# Nanobody substitutions against prefoldin subunit 6

Target, eukaryotic prefoldin subunit 6: MSLQAKLQTASAEFQKLQIDLARAVEARQKLDAQLSENELVKKEFAQLKPENAVFKLIGPVLVKQDQAEAKTNVETRLDFIRSEMSMSFPTQIKDIEGKQEKKKSELVQMQAALQQQAQQATGPSGP

Starting nanobody binder, numbered sequentially along the chain: EVQLVESGGGLVQPGGSLRLSCAASGFVSSIAVVGWFRQAPGQEREFVALIVRSSGQADYSDSARGRFTISRDNAKNTVYLQMNSLKPEDTGVYFCAAHVRDIFVTPASMAYWGQGTQVTVSS

Folding the sequences together gives this model.
């Protein structure tokens, strides 16, 4: 594989990493919105009397829920979201950023080598 | 944002009937569930009935089941509560409320409220 082909491949890989980072940040933002929604639900559940009904809306269907189970499910969902926000997303983003920096260094080295190769191939003929 | 306006309240004798209306305006496409609640003086607001806007599925409190019917006309963005066999205990201010899209529906989850319409059942 020529140096020019290797450079093109590495450039495409760097661009893919930029896309992957943007997608990870977007996924984090969506989970952050879900965190806010579930925190509100937890607050609403704290106001309920034991006799108050809780329903889950699944598409067009309203399904009655046991209040204690619904409260547990919301806490479980909050724990999951908090773990993703505090551990999984920072680790994923740091990994992508590390790969981007490594690939950027490779691109710089390949560009320098290609420039040097071109100078050797097209250097002045004579004198 | 959503605005809700109730109408149809009034004075009626025991055993009588009333039909309440709840007209919605604004971002009505966001409304997933509409509910009716009532409040007697000095009492907490209590659930009466609810309806899923898209399917027409309904649920009722024990005191309303068998006497009240909730329905909707999505073309008019209006929800109705037909109240039959009214009792003095049904007296109160009736509010409609809208629950916008999320996964749980509770008395505490209603995002928008109307101003209420008075229903009085007295001989």
């Amino acid at each position: 594989m020529s140096l020019q082909a290797k450079l093109q491949t590495a450039s495409a890989e760097f661009q893919k990493l930029q896309i992957d980072l943007a997608r990870a940040v977007e996924a984090r933002q969506k989970l952050d919105a879900q965190l806010s929604e579930n925190e509100l639900v937890k607050k609403e559940f704290a106001q309920l009397k034991p006799e108050n009904a809780v329903f889950k809306l699944i598409g067009p269907v309203l399904v009655k829920q046991d209040q204690a189970e619904a409260k547990t499910n919301v806490e479980t969902r909050l724990d999951f979201i908090r773990s993703e926000m505090s551990m999984s997303f920072p680790t994923q983003i740091k990994d992508i950023e590390g790969k981007q920096e490594k690939k950027k260094s490779e691109l710089v080295q390949m560009q320098a080598a290609l420039q040097q190769q071109a100078q050797q191939a097209t250097g002045p003929s004579g004198p | 944002e959503v605005q809700l306006v109730e109408s149809g309240g009034g004075l009626v004798q025991p055993g009588g009937s009333l039909r309440l209306s709840c007209a919605a305006s604004g971002f009505v496409s966001s409304i997933a569930v509409v509910g009716w609640f009532r409040q007697a003086p000095g009492q907490e607001r209590e659930f009466v009935a609810l309806i899923v806007r898209s399917s027409g599925q309904a649920d009722y409190s024990d005191s309303a089941r068998g006497r009240f019917t909730i329905s909707r006309d999505n073309a008019k963005n209006t929800v109705y509560l037909q109240m039959n066999s009214l009792k003095p205990e049904d007296t109160g201010v009736y509010f409609c409320a809208a629950h916008v899209r999320d996964i749980f529906v509770t008395p505490a989850s209603m995002a928008y409220w109307g101003q209420g319409t008075q229903v009085t059942v007295s001989s």

All structures and binding outcomes here are computed predictions, not laboratory measurements.

## Step 1: V52W

Q: The binder's Val52, in CDR2, rests against target Leu57, Pro60 and Leu62. What happens with tryptophan in its place?

A: The variant is predicted to bind worse, and the starting design remains the running best. No reliable pose emerges; the indole may be too large for a space that fits valine.

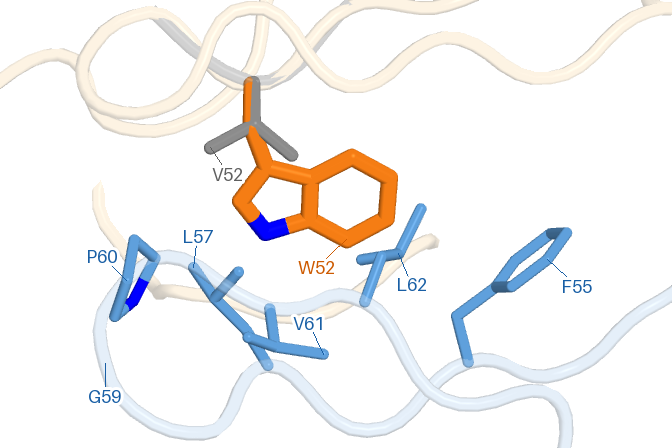
V52W overlaid on the earlier pose near target Leu57, Pro60 and Leu62, with the old side chain gray, the new one orange and target residues blue. Dashes in these pictures mark polar contacts in a single prediction; the description keeps to bonds found in a majority of the models.

## Step 2: I103L

Q: In the binder's CDR3, Ile103 forms a backbone-to-backbone hydrogen bond with target Leu57. How does its isomer leucine compare?

A: It brings a predicted gain, and I103L is carried forward. The hydrogen bond persists, so the contacts do not explain the difference. Moving the branch away from the backbone may ease the fit.

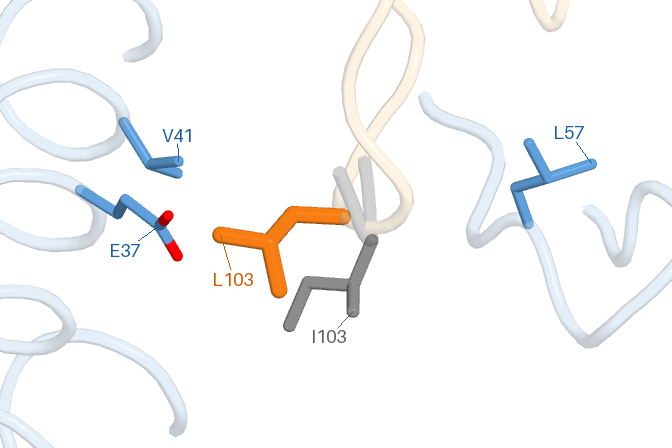
I103L beside target Glu37, Val41 and Leu57.

## Step 3: Q57A and S109K

Q: Binder Gln57, in CDR2, lies against target Leu62 and hydrogen-bonds to its backbone. Binder Ser109, in CDR3, grazes target Glu44. What do alanine and lysine, respectively, do here?

A: The modelled interaction gets weaker, and neither is kept. The binder's placement becomes uncertain. Alanine cannot make glutamine's side-chain hydrogen bond, and lysine adds length and charge, so either could be responsible.

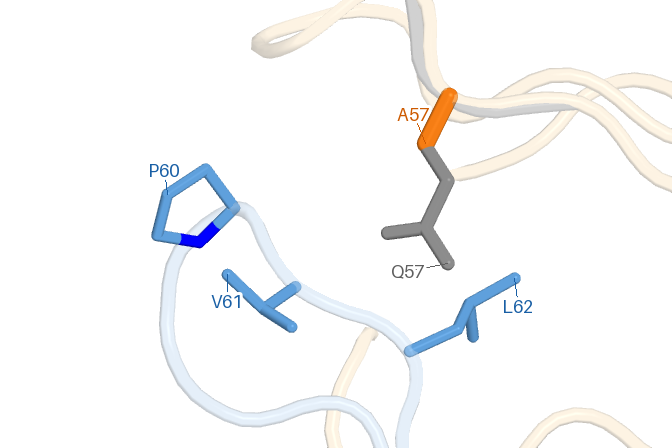
Q57A overlaid on the earlier pose, with target Pro60, Val61 and Leu62.

## Step 4: Q57Y and V105W

Q: Binder Gln57, with its hydrogen bond to target Leu62, becomes tyrosine. CDR3's Val105, which touches that leucine and pairs its backbone with target Phe55, becomes tryptophan. How do the two aromatics fare?

A: They produce a large predicted loss and are dropped. There is no dependable pose to inspect, but either ring could crowd the target's strands.

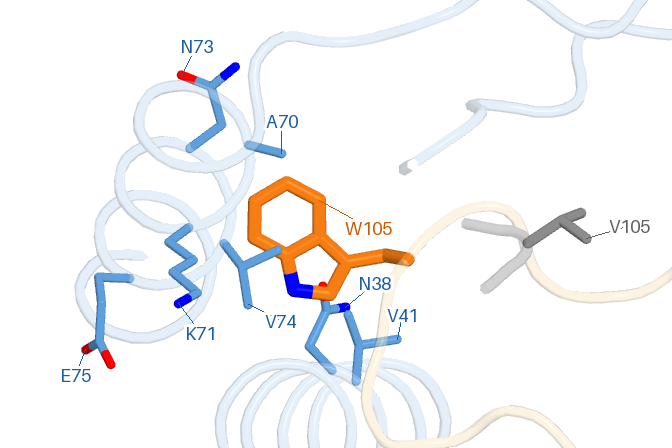
V105W overlaid on the earlier pose, with target residues including Asn38, Val41, Ala70 and Val74.

## Step 5: D102I and F104V

Q: In the binder's CDR3, Asp102 only brushes target Leu57, while Phe104 nestles among target Val41, Phe45, Val54, Lys56, Ala70 and Val74. What follows when they become isoleucine and valine?

A: The pair underperforms badly in silico and is set aside, with no settled pose. Valine probably cannot fill the largely hydrophobic pocket between the target's helices and strand, although losing the aspartate may also matter.

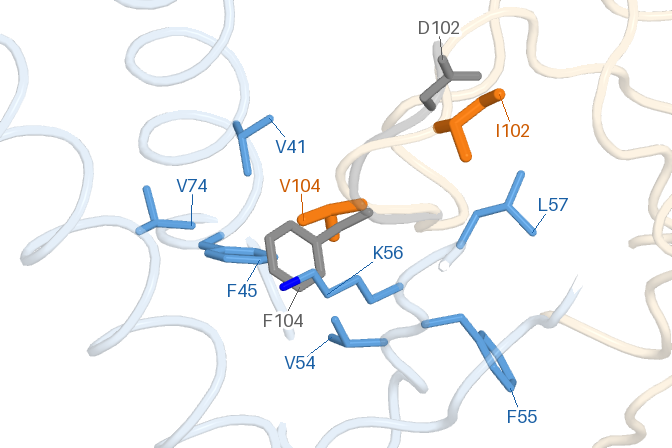
F104V and D102I near target Val41, Phe45, Val54, Leu57 and Val74.

## Step 6: R101F

Q: Arg101, in the binder's CDR3, leans on target Leu40 and forms a salt bridge with target Glu44. What is the effect of phenylalanine?

A: This variant is predicted to bind far worse, so the running best stands. Its pose is unresolved. Phenylalanine could cover a leucine but cannot pair with glutamate, which suggests that charge matters against this helix.

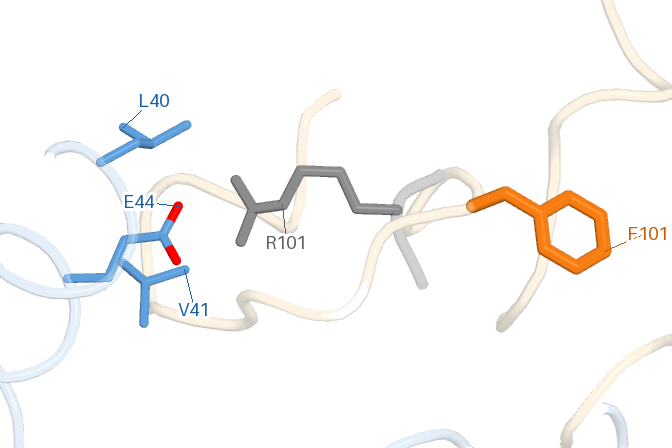
R101F overlaid on the earlier pose, with target Leu40, Val41 and Glu44.

## Step 7: P107I

Q: The binder's Pro107, in CDR3, sits against Asn52 in a target loop. How does isoleucine do there?

A: The modelled interaction gets much stronger, and P107I joins I103L in the running best. Ile107 itself only skims target Leu48 and Asn52, but elsewhere binder Val33 now meets target Leu57, and the binder's framework Phe47 meets target Phe55. Removing proline's backbone constraint may let the nanobody settle more closely onto the strand.

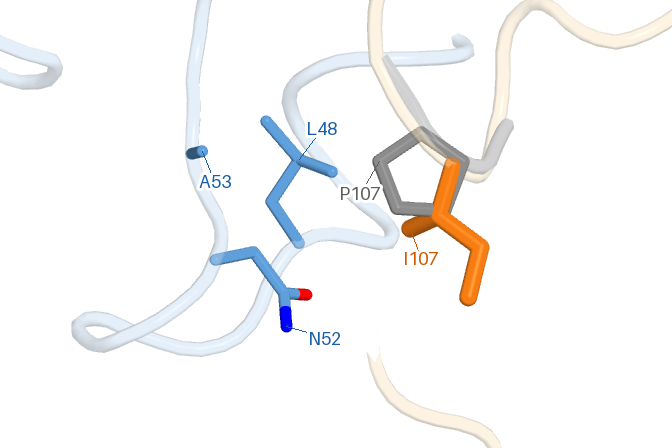
P107I beside target Leu48, Asn52 and Ala53.

## Step 8: V105L

Q: Binder Val105 shares a backbone hydrogen bond with target Phe55 and touches target Leu62. What does leucine, one carbon larger, change?

A: The result is a predicted loss, and valine stays. Leu105 keeps the hydrogen bond but rests on target Phe55 instead of Leu62, while binder Ser55 loses its packing against target Pro60. Valine's compact, strand-favoring shape probably seats CDR2 and CDR3 together better.

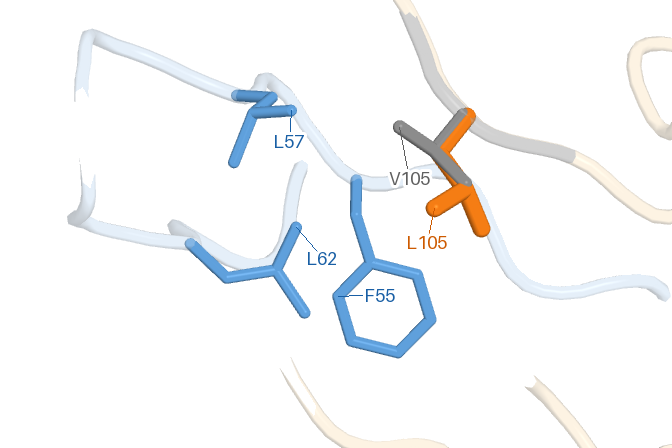
V105L with target Phe55, Leu57 and Leu62.

## Step 9: S55Y and I107Y

Q: Binder Ser55, in CDR2, contacts target Pro60 and hydrogen-bonds to its backbone; binder Ile107 lightly touches target Leu48 and Asn52. What if both become tyrosine?

A: Predicted binding is far worse, and both are discarded. No trustworthy pose results. Tyrosine is unlikely to reproduce serine's short-range hydrogen bond, but bulk at either position could be the cause.

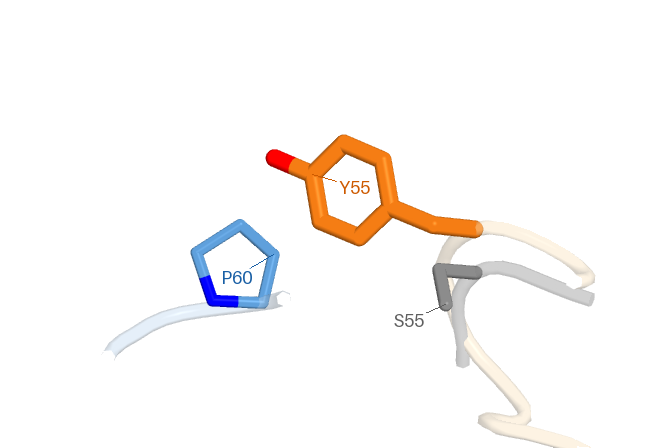
S55Y beside target Pro60.

## Step 10: A108F

Q: Ala108, in the binder's CDR3, lies against Glu44 and Gln47 on a target helix. How does phenylalanine compare?

A: The modelled interaction is about the same, so alanine is retained. Phe108 keeps both contacts and reaches target Leu48, while binder Val105 loses touch with target Leu62. The two changes may offset each other.

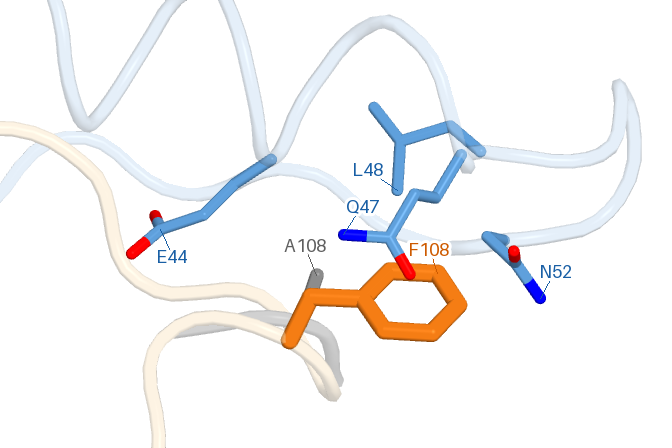
A108F with target Glu44, Gln47, Leu48 and Asn52.

## Step 11: S109K

Q: Binder Ser109 makes only glancing contact with target Glu44. What does lysine do as the sole substitution?

A: It causes a large predicted loss and is not kept. A salt bridge might seem possible, yet no clear pose forms, and serine's slight contact does not explain the drop. The loop may need a small residue here. S109K could therefore have contributed in step 3, though that variant still had Pro107.

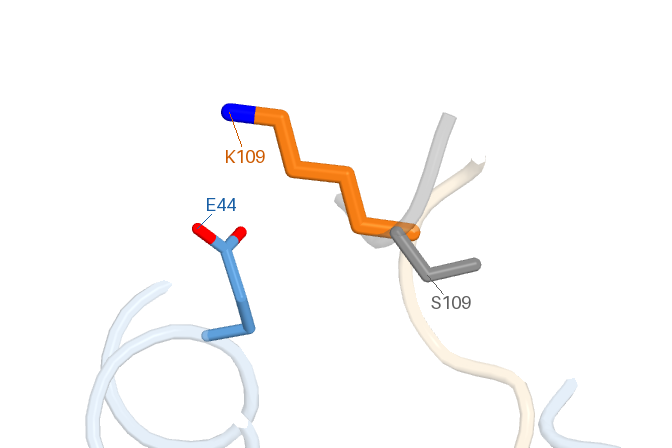
S109K beside target Glu44.

## Step 12: T106N and A108H

Q: In the binder's CDR3, Thr106 fits against target Phe45, Leu48 and Val54, and Ala108 against target Glu44 and Gln47. What comes of asparagine and histidine, respectively?

A: The variant roughly ties in silico, leaving the running best unchanged. Asn106 retains only target Leu48, and binder Arg101 slips off target Leu40. His108 keeps alanine's contacts, adds target Leu48 and hydrogen-bonds to the backbone of target Gln47. Gains at one position may balance losses at the other.

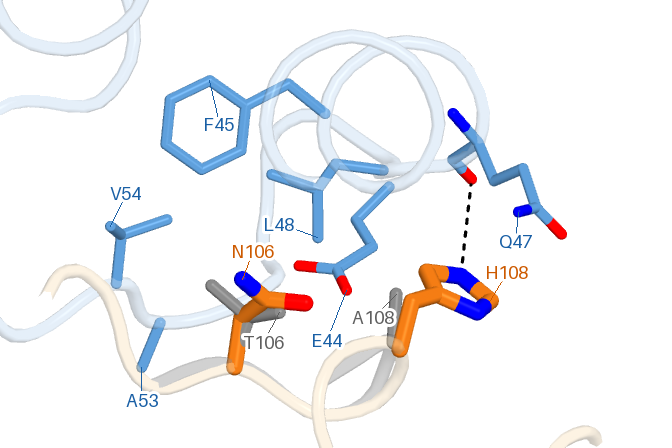
T106N and A108H near target Glu44, Phe45, Gln47, Leu48 and Val54.

## Step 13: S54L

Q: The binder's Ser54, in CDR2, just reaches target Pro60. What happens with a hydrophobic leucine?

A: Predicted binding hardly moves, and serine stays. Leu54 makes no consistent contact with the target, so it probably points toward solvent.

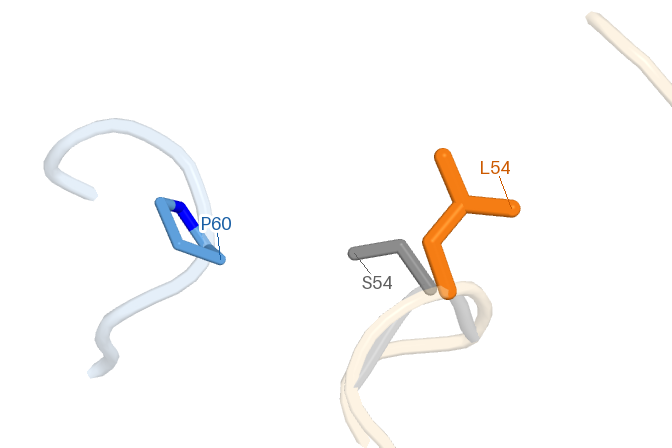
S54L near target Pro60.

## Step 14: V105W

Q: Binder Val105 pairs with the backbone of target Phe55 and lies against target Leu62. How does tryptophan fare on its own?

A: The modelled interaction gets much weaker, and the substitution is dropped. No pose can be trusted. Together with the smaller loss for leucine, this suggests a tight size limit beside the paired backbones. V105W may also be enough to account for step 4.

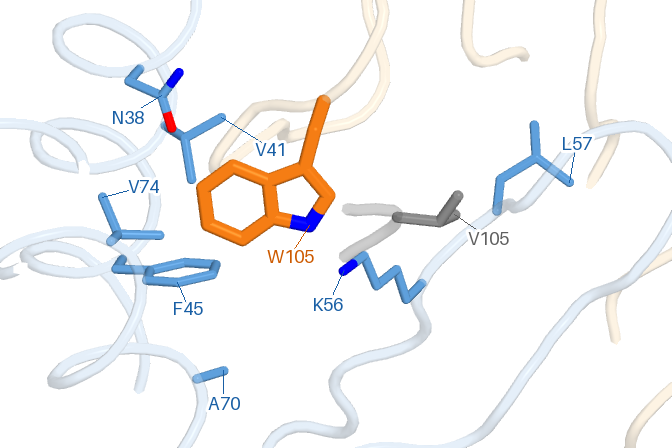
V105W overlaid on the earlier pose, with target residues including Val41, Phe45, Lys56 and Leu57.

## Step 15: V33M and V105W

Q: Binder Val33, in CDR1, touches target Leu57. What if it becomes methionine while binder Val105, next to target Phe55 and Leu62, becomes tryptophan?

A: The pair underperforms the running best by a wide margin in silico and is not kept. The binding geometry is uncertain. Methionine does not rescue the tryptophan, and its own effect cannot be separated out.

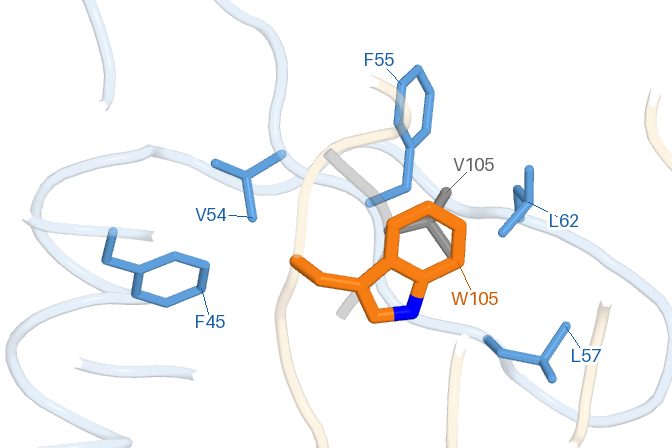
V105W with target Phe45, Val54, Phe55, Leu57 and Leu62.

## Step 16: A32K and F104Y

Q: Binder Ala32, in CDR1, scarcely meets target Leu57, and binder Phe104 occupies the pocket of target Val41, Phe45, Val54, Lys56, Ala70 and Val74. What do lysine and tyrosine, respectively, bring?

A: The variant is predicted to bind better and becomes the running best. Lys32 lies against target Leu57, presumably through its hydrocarbon stem, and Tyr104 keeps the same pocket neighbors. The added packing, the new hydroxyl or both could help; neither substitution is tested alone.

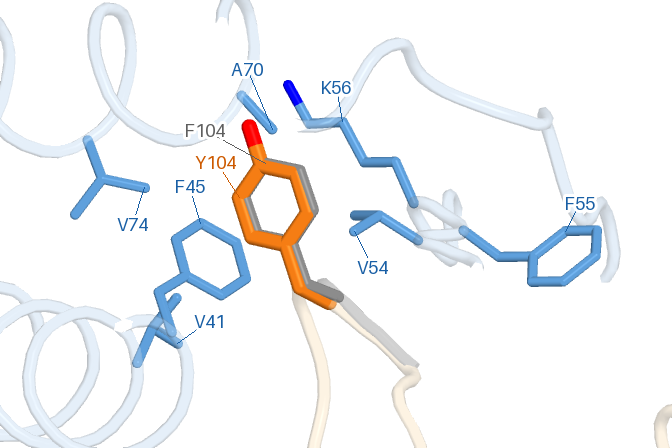
F104Y among target Val41, Phe45, Val54, Lys56, Ala70 and Val74.

## The design with A32K, I103L, F104Y and P107I

The best design overall: EVQLVESGGGLVQPGGSLRLSCAASGFVSSIKVVGWFRQAPGQEREFVALIVRSSGQADYSDSARGRFTISRDNAKNTVYLQMNSLKPEDTGVYFCAAHVRDLYVTIASMAYWGQGTQVTVSS

It far outperforms the start in silico, and its interface is predicted with moderate confidence.

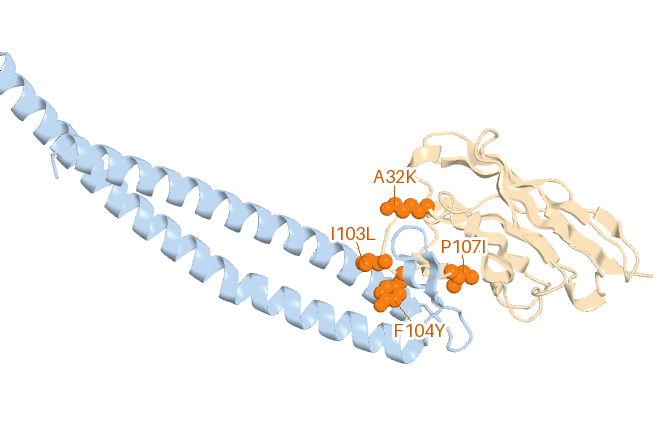
The whole final complex, with the target pale blue, the binder pale orange and the side chains that differ from the start as orange spheres.

## What this target wants from a binder

The predictions favor a CDR3 that pairs its backbone with the target's strand, joining binder positions 103 and 105 to target Leu57 and Phe55. Leucine suits 103, where it also meets target Glu37 and Val41 in the best design, and compact valine suits 105. Between them, phenylalanine or tyrosine at 104 fills the hydrophobic pocket. Binder Arg101 supplies the charge opposite target Glu44, and isoleucine is strongly preferred to proline at 107.

Around this core, the favored binder has Lys32 and Val33 against target Leu57, and Phe47 and Leu50 against target Phe55. Its CDR2 combines a small hydrophobic Val52 with polar Ser55 and Gln57, which hydrogen-bond to the target's backbone.

The predictions argue against tryptophan at binder position 52, enlarging Val105, trading Arg101 for an uncharged ring and placing lysine at 109. Shrinking 104 and putting tyrosine at 55, 57 or 107 are suspect too, though seen only in pairs. The substitutions tried at 54, 106 and 108 are tolerated without a predicted gain, so an added contact is best judged by what happens across the rest of the interface.